# Shaping a minibinder against an SRPBCC family protein

The target is an SRPBCC family protein from Actinomycetes, possibly a single domain of it.

Target sequence: MTADVRVARRVAVPADVAWHVLTDWPAQGSWMPLTRVRVAGPGDGREVGARLEAWTGVGRAGFLDTMVVTAWEPPRRCEVLHTGRLVRGPGIFAVRPVGEADCEVVWEEWLDLPLGVAGRVGWPVVRPLVRAGLSVALRRFAGYAERLHRLR

Starting minibinder: GINLSQYTEENFDEDDLVDRYAEALLMIFIKFMIAMNALMEAGLAGSPGASEMLFDLTMSLLNPDEQKLFKFVVKMAKAMLRREERRARRQ

Folding the sequences together gives this model.
């Protein structure tokens, strides 16, 4: 099944480094601005059944993205299900080795927008904005992971 | 500011646009999602004209440079979708 939005980016760190940084859920705010992520409940979020909550906003205006981890295949792949009212559907984060010193990170989303906005009239607008936003997020992730790796 | 004069439907490169305007595009995405959330909480997301309301509400959150870029992205997305639909029909 083809994802509604798929973004991919080369990252100049080994795949296991990218995986570790990517799945450090509470640290997401270090590369995604205006965003705070927490693991709801016990543990570090690195298992099936883990619940994640991401808040993104400007001042008091924002939105909540709640997720449950539905597949956990370290060190390469994680699937989540977005469970909120606004953000709904499965998402995939994957890390693919390219060589020993670099990798490709892939982010796929299946957007279930039951509000009619994306499916009939608004979809030509929604898809490119989501893709652009996720592409920028991956660009920031790459920079963050590369900086952390250099400091080691 | 924003300079979009180099882009056409035929040479449009989304990756180049992202590289050049990364921070503005991220802000547009966030504000678009905030607008969509507000529309949904008001119970208006399923109504006739929801896409126009979403566009207008998003525009109200954007500064002038962001507005220019947002309108351009919408324009290009619709144009590319129309081209894809035409190709599919020729099959």
């Amino acid at each position: 099944m083809t994802a509604d939005v798929r973004v991919a980016r080369r990252v100049a760190v080994p795949a296991d480094v990218a995986w570790h940084v990517l799945t450090d859920w509470p640290a997401q705010g270090s590369w995604m601005p205006l965003t705070r992520v927490r693991v709801a409940g016990p543990g570090d979020g690195r298992e099936v059944g883990a619940r994640l909550e991401a808040w993104t906003g400007v001042g008091r205006a924002g939105f909540l993205d709640t997720m449950v981890v539905t597949a956990w295949e370290p060190p390469r792949r994680c699937e989540v299900l977005h469970t909120g009212r606004l953000v709904r559907g499965p998402g995939i984060f994957a890390v693919r080795p390219v060589g020993e010193a670099d990798c490709e990170v892939v982010w796929e989303e299946w957007l279930d927008l039951p509000l009619g906005v994306a499916g009939r009239v608004g979809w030509p607008v929604v898809r490119p904005l989501v893709r652009a936003g996720l592409s920028v997020a991956l660009r920031r992730f790459a920079g963050y992971a590369e900086r952390l790796h250099r400091l080691r | 500011g924003i300079n979009l004069s180099q882009y056409t439907e035929e040479n449009f490169d989304e990756d180049d646009l992202v590289d050049r305007y990364a921070e503005a595009l991220l802000m547009i995405f966030i504000k678009f999602m905030i607008a969509m959330n507000a529309l949904m909480e008001a119970g208006l997301a399923g109504s006739p004209g929801a896409s126009e309301m979403l566009f207008d509400l998003t525009m109200s959150l954007l500064n002038p440079d962001e507005q220019k870029l947002f309108k351009f992205v919408v324009k290009m997305a619709k144009a590319m979708l129309r081209r894809e639909e035409r190709r599919a029909r020729r099959q």

All structures and binding outcomes here are computational estimates, and none has been measured.

## Helix 2 and its surroundings

What happens when the binder's helix 2 takes the edit I34→L? Predicted binding is about the same, so the starting sequence remains the working design. Isoleucine rests against target A61 and G62, while leucine shifts along that strand to G62 and F63. Either hydrophobic shape seems to suit this surface.

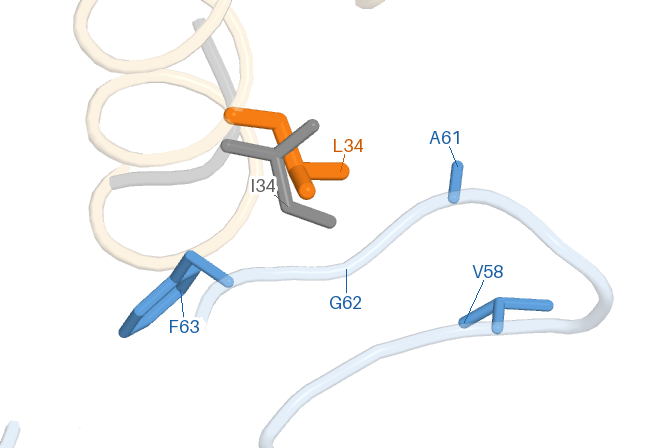
I34→L beside target V58, A61, G62 and F63, with the old side chain gray, the new one orange and target residues blue. Throughout, dashed lines are the polar contacts of just the one model drawn; the text follows the consensus of the predictions, so the two can differ.

How does A22→P fare, near the start of the same helix? It is predicted to improve binding greatly, and P22 joins the working design. Alanine only grazes target V136 and R139, whereas proline settles against both. Farther along, binder M27 gains target P33, binder I30 gains target M32, and binder F29 trades target L129 for L134. Proline restricts the backbone and is often tolerated in a helix's first turn, so it may help position the whole segment.

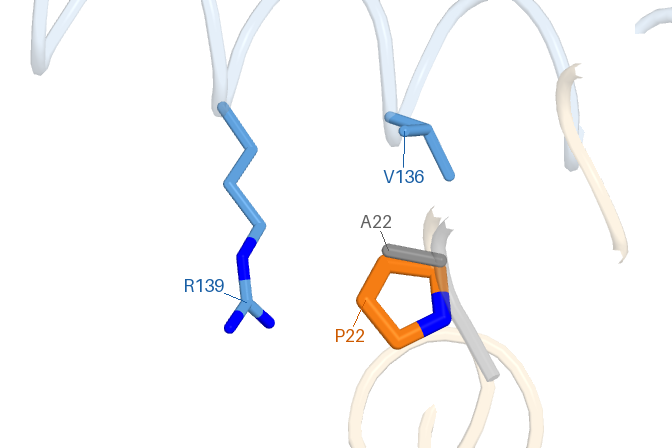
A22→P with target V136 and R139.

What about adding positive charges, with A50→R in helix 3 and L81→K in helix 4? The modelled interaction holds level, and neither edit is kept. Where A50 hardly reaches target A118, arginine lies against target L115 and hydrogen-bonds to its backbone. Lysine preserves the leucine's contact with target P124, and binder E41 gains a salt bridge to target R85. Extra contacts do not necessarily make a better predicted binder.

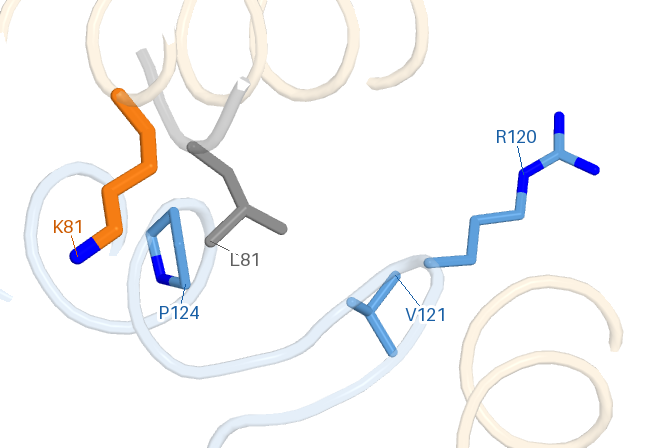
L81→K with target R120, V121 and P124.

Does helix 2 benefit from E23→Y together with M27→I? This variant is predicted to bind far worse and is set aside. Tyrosine still touches target R140, but without the glutamate's salt bridge. Methionine lies against target P33 and L34, while the shorter, branched isoleucine only brushes L34. Binder P22 also loses target R139. Lost reach at position 27 is a plausible cause, though this round cannot separate the edits.

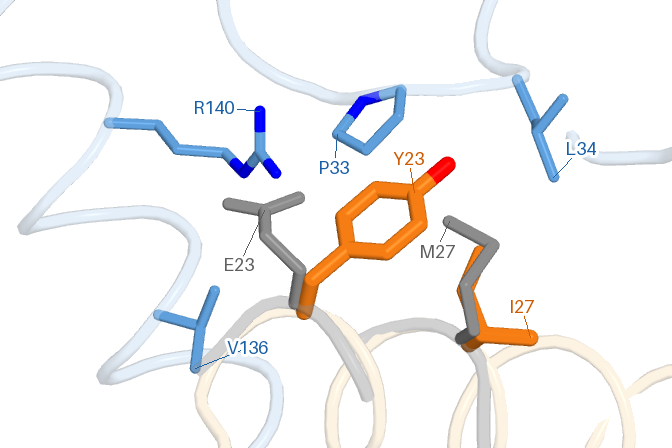
E23→Y and M27→I with target P33, L34, V136 and R140.

What does F29→G do in the middle of helix 2? It gives a poorer predicted binder, and the working design is unchanged. The phenylalanine ring covers target V130, G133 and L134, whereas glycine makes only a glancing contact with target L129. Binder L26 and I30 both lose target M32. In this setting, removing the ring seems to give up hydrophobic contact with too little in return.

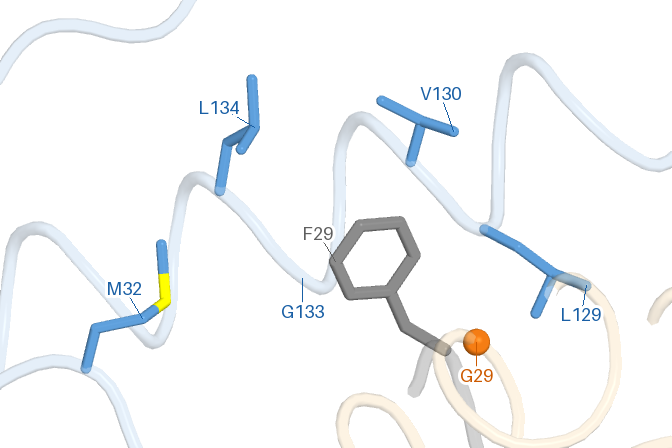
F29→G with target M32, L129, V130, G133 and L134.

And if F29→G comes with F12→Y, in a binder loop? Now the modelled interaction gets stronger, and both edits enter the working design. Glycine again scarcely reaches target L129, and neither ring at position 12 has a steady target contact, but the binder shifts its pose. In helix 1, E14 gains a salt bridge to target R127 and V18 meets target P128. Meanwhile binder P22 leaves target V136 and R139, and binder D19 loses its bridge to R139.

Only Y12 distinguishes this variant from the previous one, so it makes the difference when G29 is present. Its effect is presumably indirect, perhaps through the new pose, and it is not tested alone.

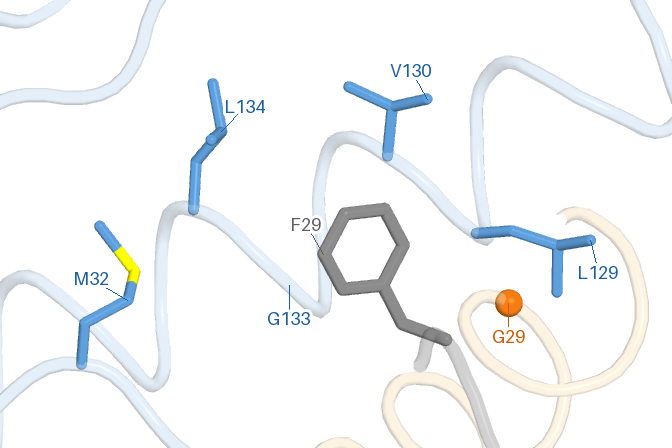
F29→G in the variant also carrying F12→Y, with target M32, L129, V130, G133 and L134.

Does it matter if E23→Q removes a charge from helix 2? The edit is predicted to be harmless, though it is not carried forward. In the shifted pose, glutamate touches target V136 and forms a salt bridge with target R139. The similarly sized glutamine keeps only the V136 contact, which suggests that this salt bridge is dispensable.

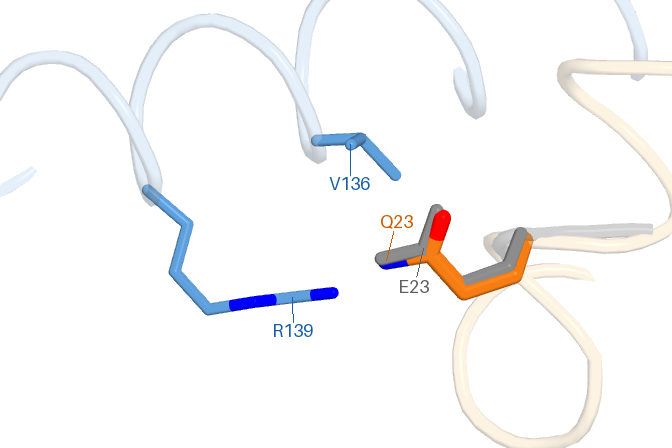
E23→Q with target V136 and R139.

What comes of pairing F32→L with M36→L, farther along helix 2? Predicted binding hardly moves, so the working design stays as it is. Binder position 32 exchanges target V126 and L129 for V121, while position 36 keeps target L86 and P114 and adds V117. Binder N37 and S51 gain hydrogen bonds to the target backbone at G62 and R120, respectively. This greasy patch appears to accept different arrangements of nonpolar side chains.

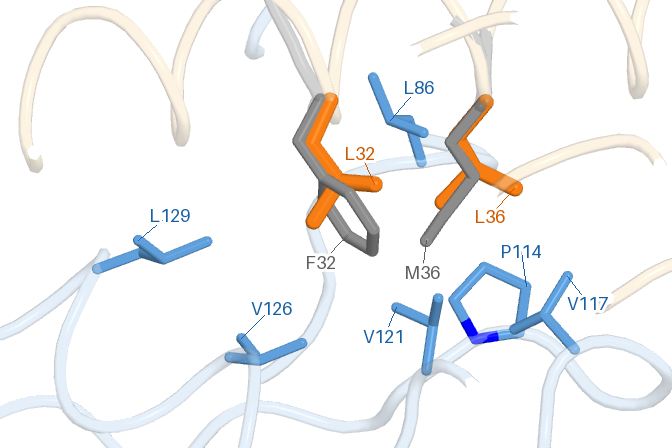
F32→L and M36→L with target L86, P114, V117, V121, V126 and L129.

## Helices 1 and 4 beside target R127

How does helix 1 respond to E14→L? The edit is predicted to impair binding and is dropped. Glutamate sits against target R127 and P128 and forms salt bridges with R127 and R131. Leucine touches target P128 and A132 but offers the arginines no opposite charge, which probably explains the loss. Binder V18 also slips away from target P128 and R131.

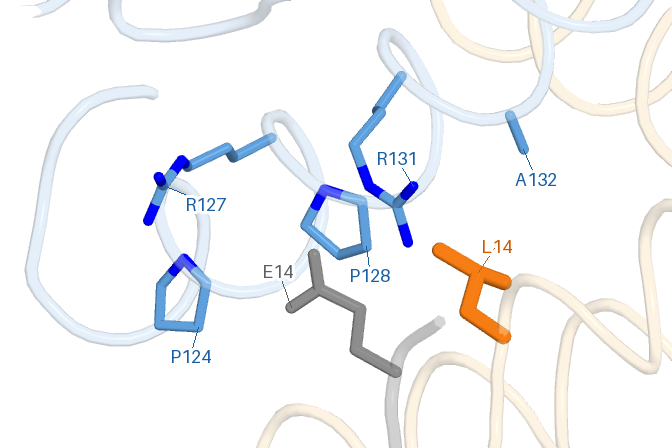
E14→L with target P124, R127, P128, R131 and A132.

What if E14→R reverses that charge while E23→D shortens the acid in helix 2? The modelled interaction gets much weaker, and neither edit stays. Binder R14 retains target P128 but brings a positive charge close to target R131. Aspartate gives up the glutamate's contacts with target V136 and R139 and only skims R140. Repulsion at position 14 is a likely contributor, although the shorter acid may share the blame.

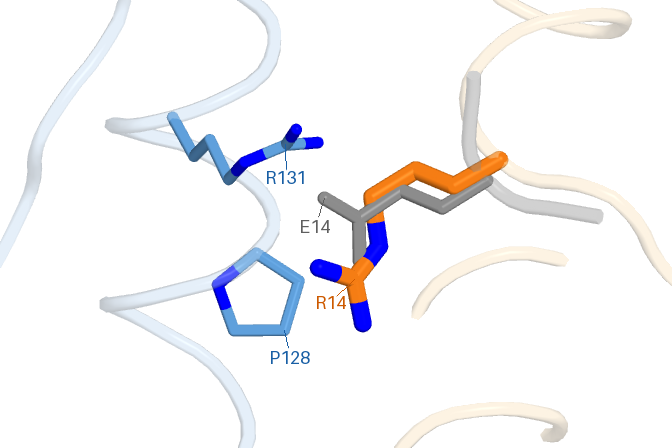
E14→R with target P128 and R131, the old binder laid onto the new pose.

Does M80→Q, in helix 4, make a difference? The variant is predicted to bind worse, so methionine stays. M80 only just reaches target P124 and R127, and the more polar glutamine has a similarly faint contact with R127. These marginal contacts do not explain the result.

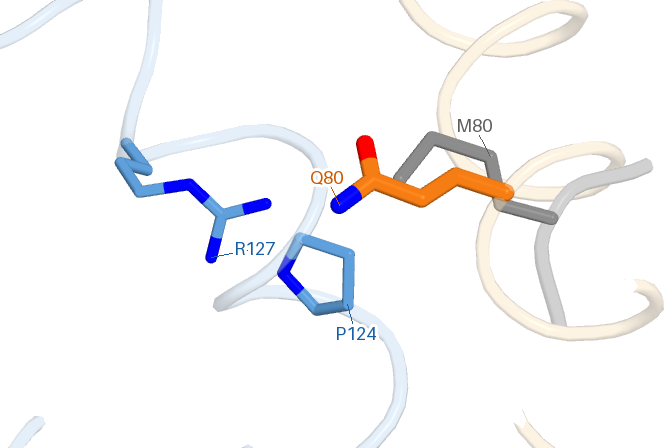
M80→Q with target P124 and R127.

## Along the target helix and its neighboring loops

What is the effect of L26→S, which puts a small polar residue in helix 2? Predicted binding is essentially unchanged, and the working design keeps leucine. L26 contacts target P33, G133 and V136, while serine contacts A132 and V136. Elsewhere, binder N37 gains a hydrogen bond to the backbone of target G62, and binder V74 and A77 lose target V125. Despite its place in the interface, position 26 does not seem to need bulk.

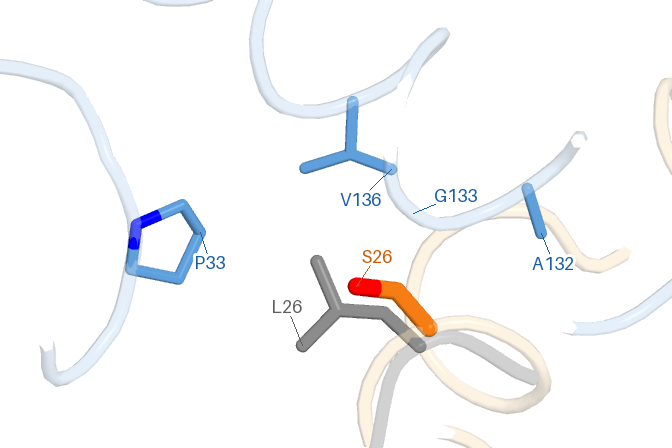
L26→S with target P33, A132, G133 and V136.

How does an aromatic ring fare in helix 1, with E14→Y? The result is a far poorer predicted binder, and E14 remains. Tyrosine leans on target P128 and R131 but cannot reproduce the glutamate's salt bridges to R127 and R131. As with leucine at this position, binder V18 loses target P128 and R131. Touching this basic patch is apparently no substitute for complementing its charge.

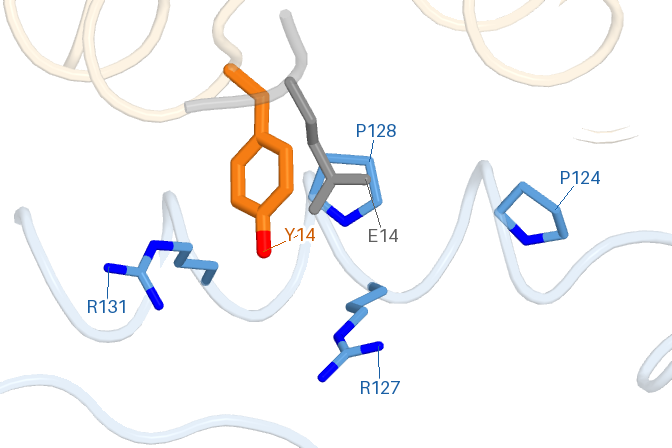
E14→Y with target P124, R127, P128 and R131.

What do M36→N in helix 2 and L54→F in helix 3 do together? They leave the modelled interaction about as strong as before and are not adopted. Methionine touches target L86 and P114, and asparagine keeps L86 while hydrogen-bonding to the P114 backbone. Phenylalanine reaches target V117 and A118, where leucine has no consistent partner. These gains may be offset as binder V74 and A77 lose target V125 and binder E14 loses its bridge to target R131.

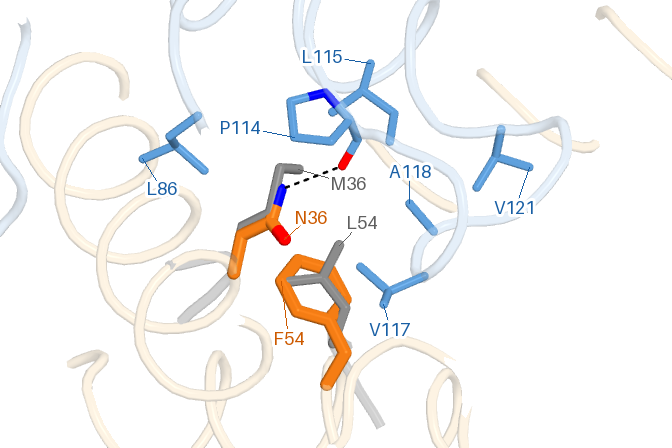
M36→N and L54→F with target L86, P114, L115, V117, A118 and V121.

What if L26→A trims that helix 2 side chain to a methyl group? The edit is predicted to be neutral and is not kept. Like serine, alanine gives up target P33 and G133, retains V136 and picks up A132. Binder E14 loses its salt bridge to target R131 as binder D19 gains one, so a nearby acid may be able to cover that arginine.

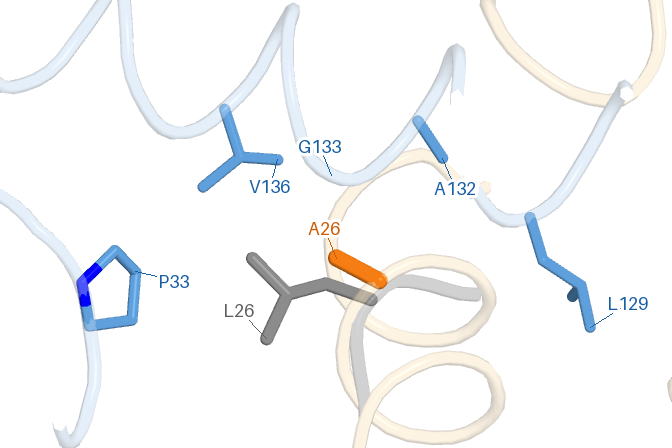
L26→A with target P33, L129, A132, G133 and V136.

How does M27→Q in helix 2 combine with A77→Y in helix 4? The pair is predicted to be very harmful, and both edits are discarded. Glutamine all but loses the methionine's contact with target L34. Tyrosine keeps the alanine's partners, target P124 and V125, adds P128 and hydrogen-bonds to the P124 backbone. However, binder E14 loses target R127 and binder V18 loses target P128. The large ring may crowd out helix 1, or the loosened contact at position 27 may be costly, but neither edit is tested alone.

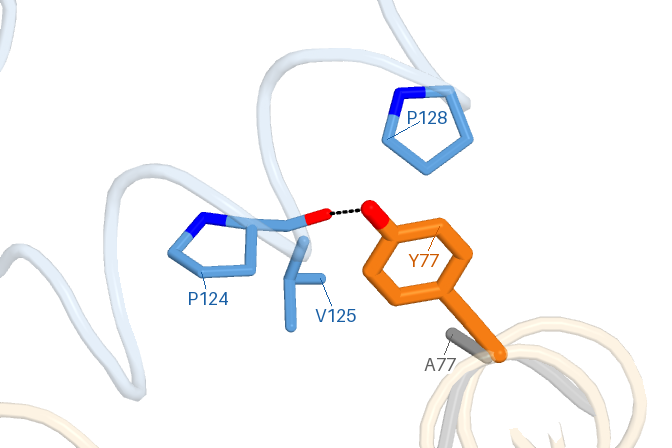
A77→Y with target P124, V125 and P128, the old binder laid onto the new pose.

Does the more flexible side chain of L26→M change anything? This variant is predicted to bind about equally well, so leucine stays. Methionine meets the same target residues, P33, G133 and V136. Taken with serine and alanine, it points to a tolerant position in helix 2.

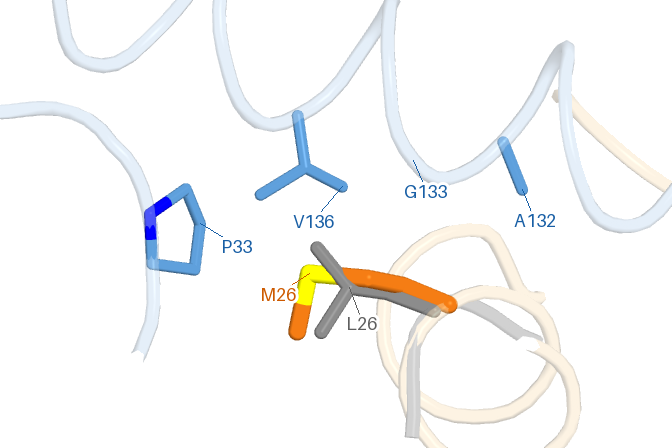
L26→M with target P33, A132, G133 and V136.

## The interface as a whole

The best design of the series carries F12→Y, A22→P and F29→G. It is predicted to bind far better than the starting sequence, and its interface is modelled with confidence.

Its sequence: GINLSQYTEENYDEDDLVDRYPEALLMIGIKFMIAMNALMEAGLAGSPGASEMLFDLTMSLLNPDEQKLFKFVVKMAKAMLRREERRARRQ

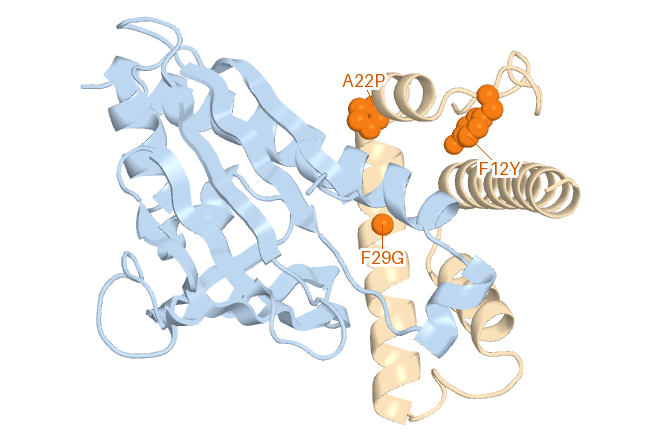
The whole final complex, with the target pale blue, the binder pale orange and the side chains that differ from the start as orange spheres.

The predictions favor a binder with a long hydrophobic face and an acidic patch beside it. In helix 2, binder M27 and I30 cover target L34, binder I28 and F32 meet target L129, and binder M33, M36 and M40 gather around target L86. Helix 4 adds nonpolar contacts with target P124 and V125. The clearest preference is for glutamate at binder position 14, facing target R127 and R131: every variant with a hydrophobic, aromatic or positive residue there is predicted to bind worse.

The models also favor proline at binder position 22, methionine over glutamine at 80, and glycine at 29 only alongside Y12. Keeping a long nonpolar side chain at 27 and a small one at 77 looks prudent, as does avoiding tyrosine or aspartate at 23, though that evidence comes from paired edits. There is more freedom at binder positions 26, 32, 34 and 36, where the alternatives tried leave predicted binding about the same.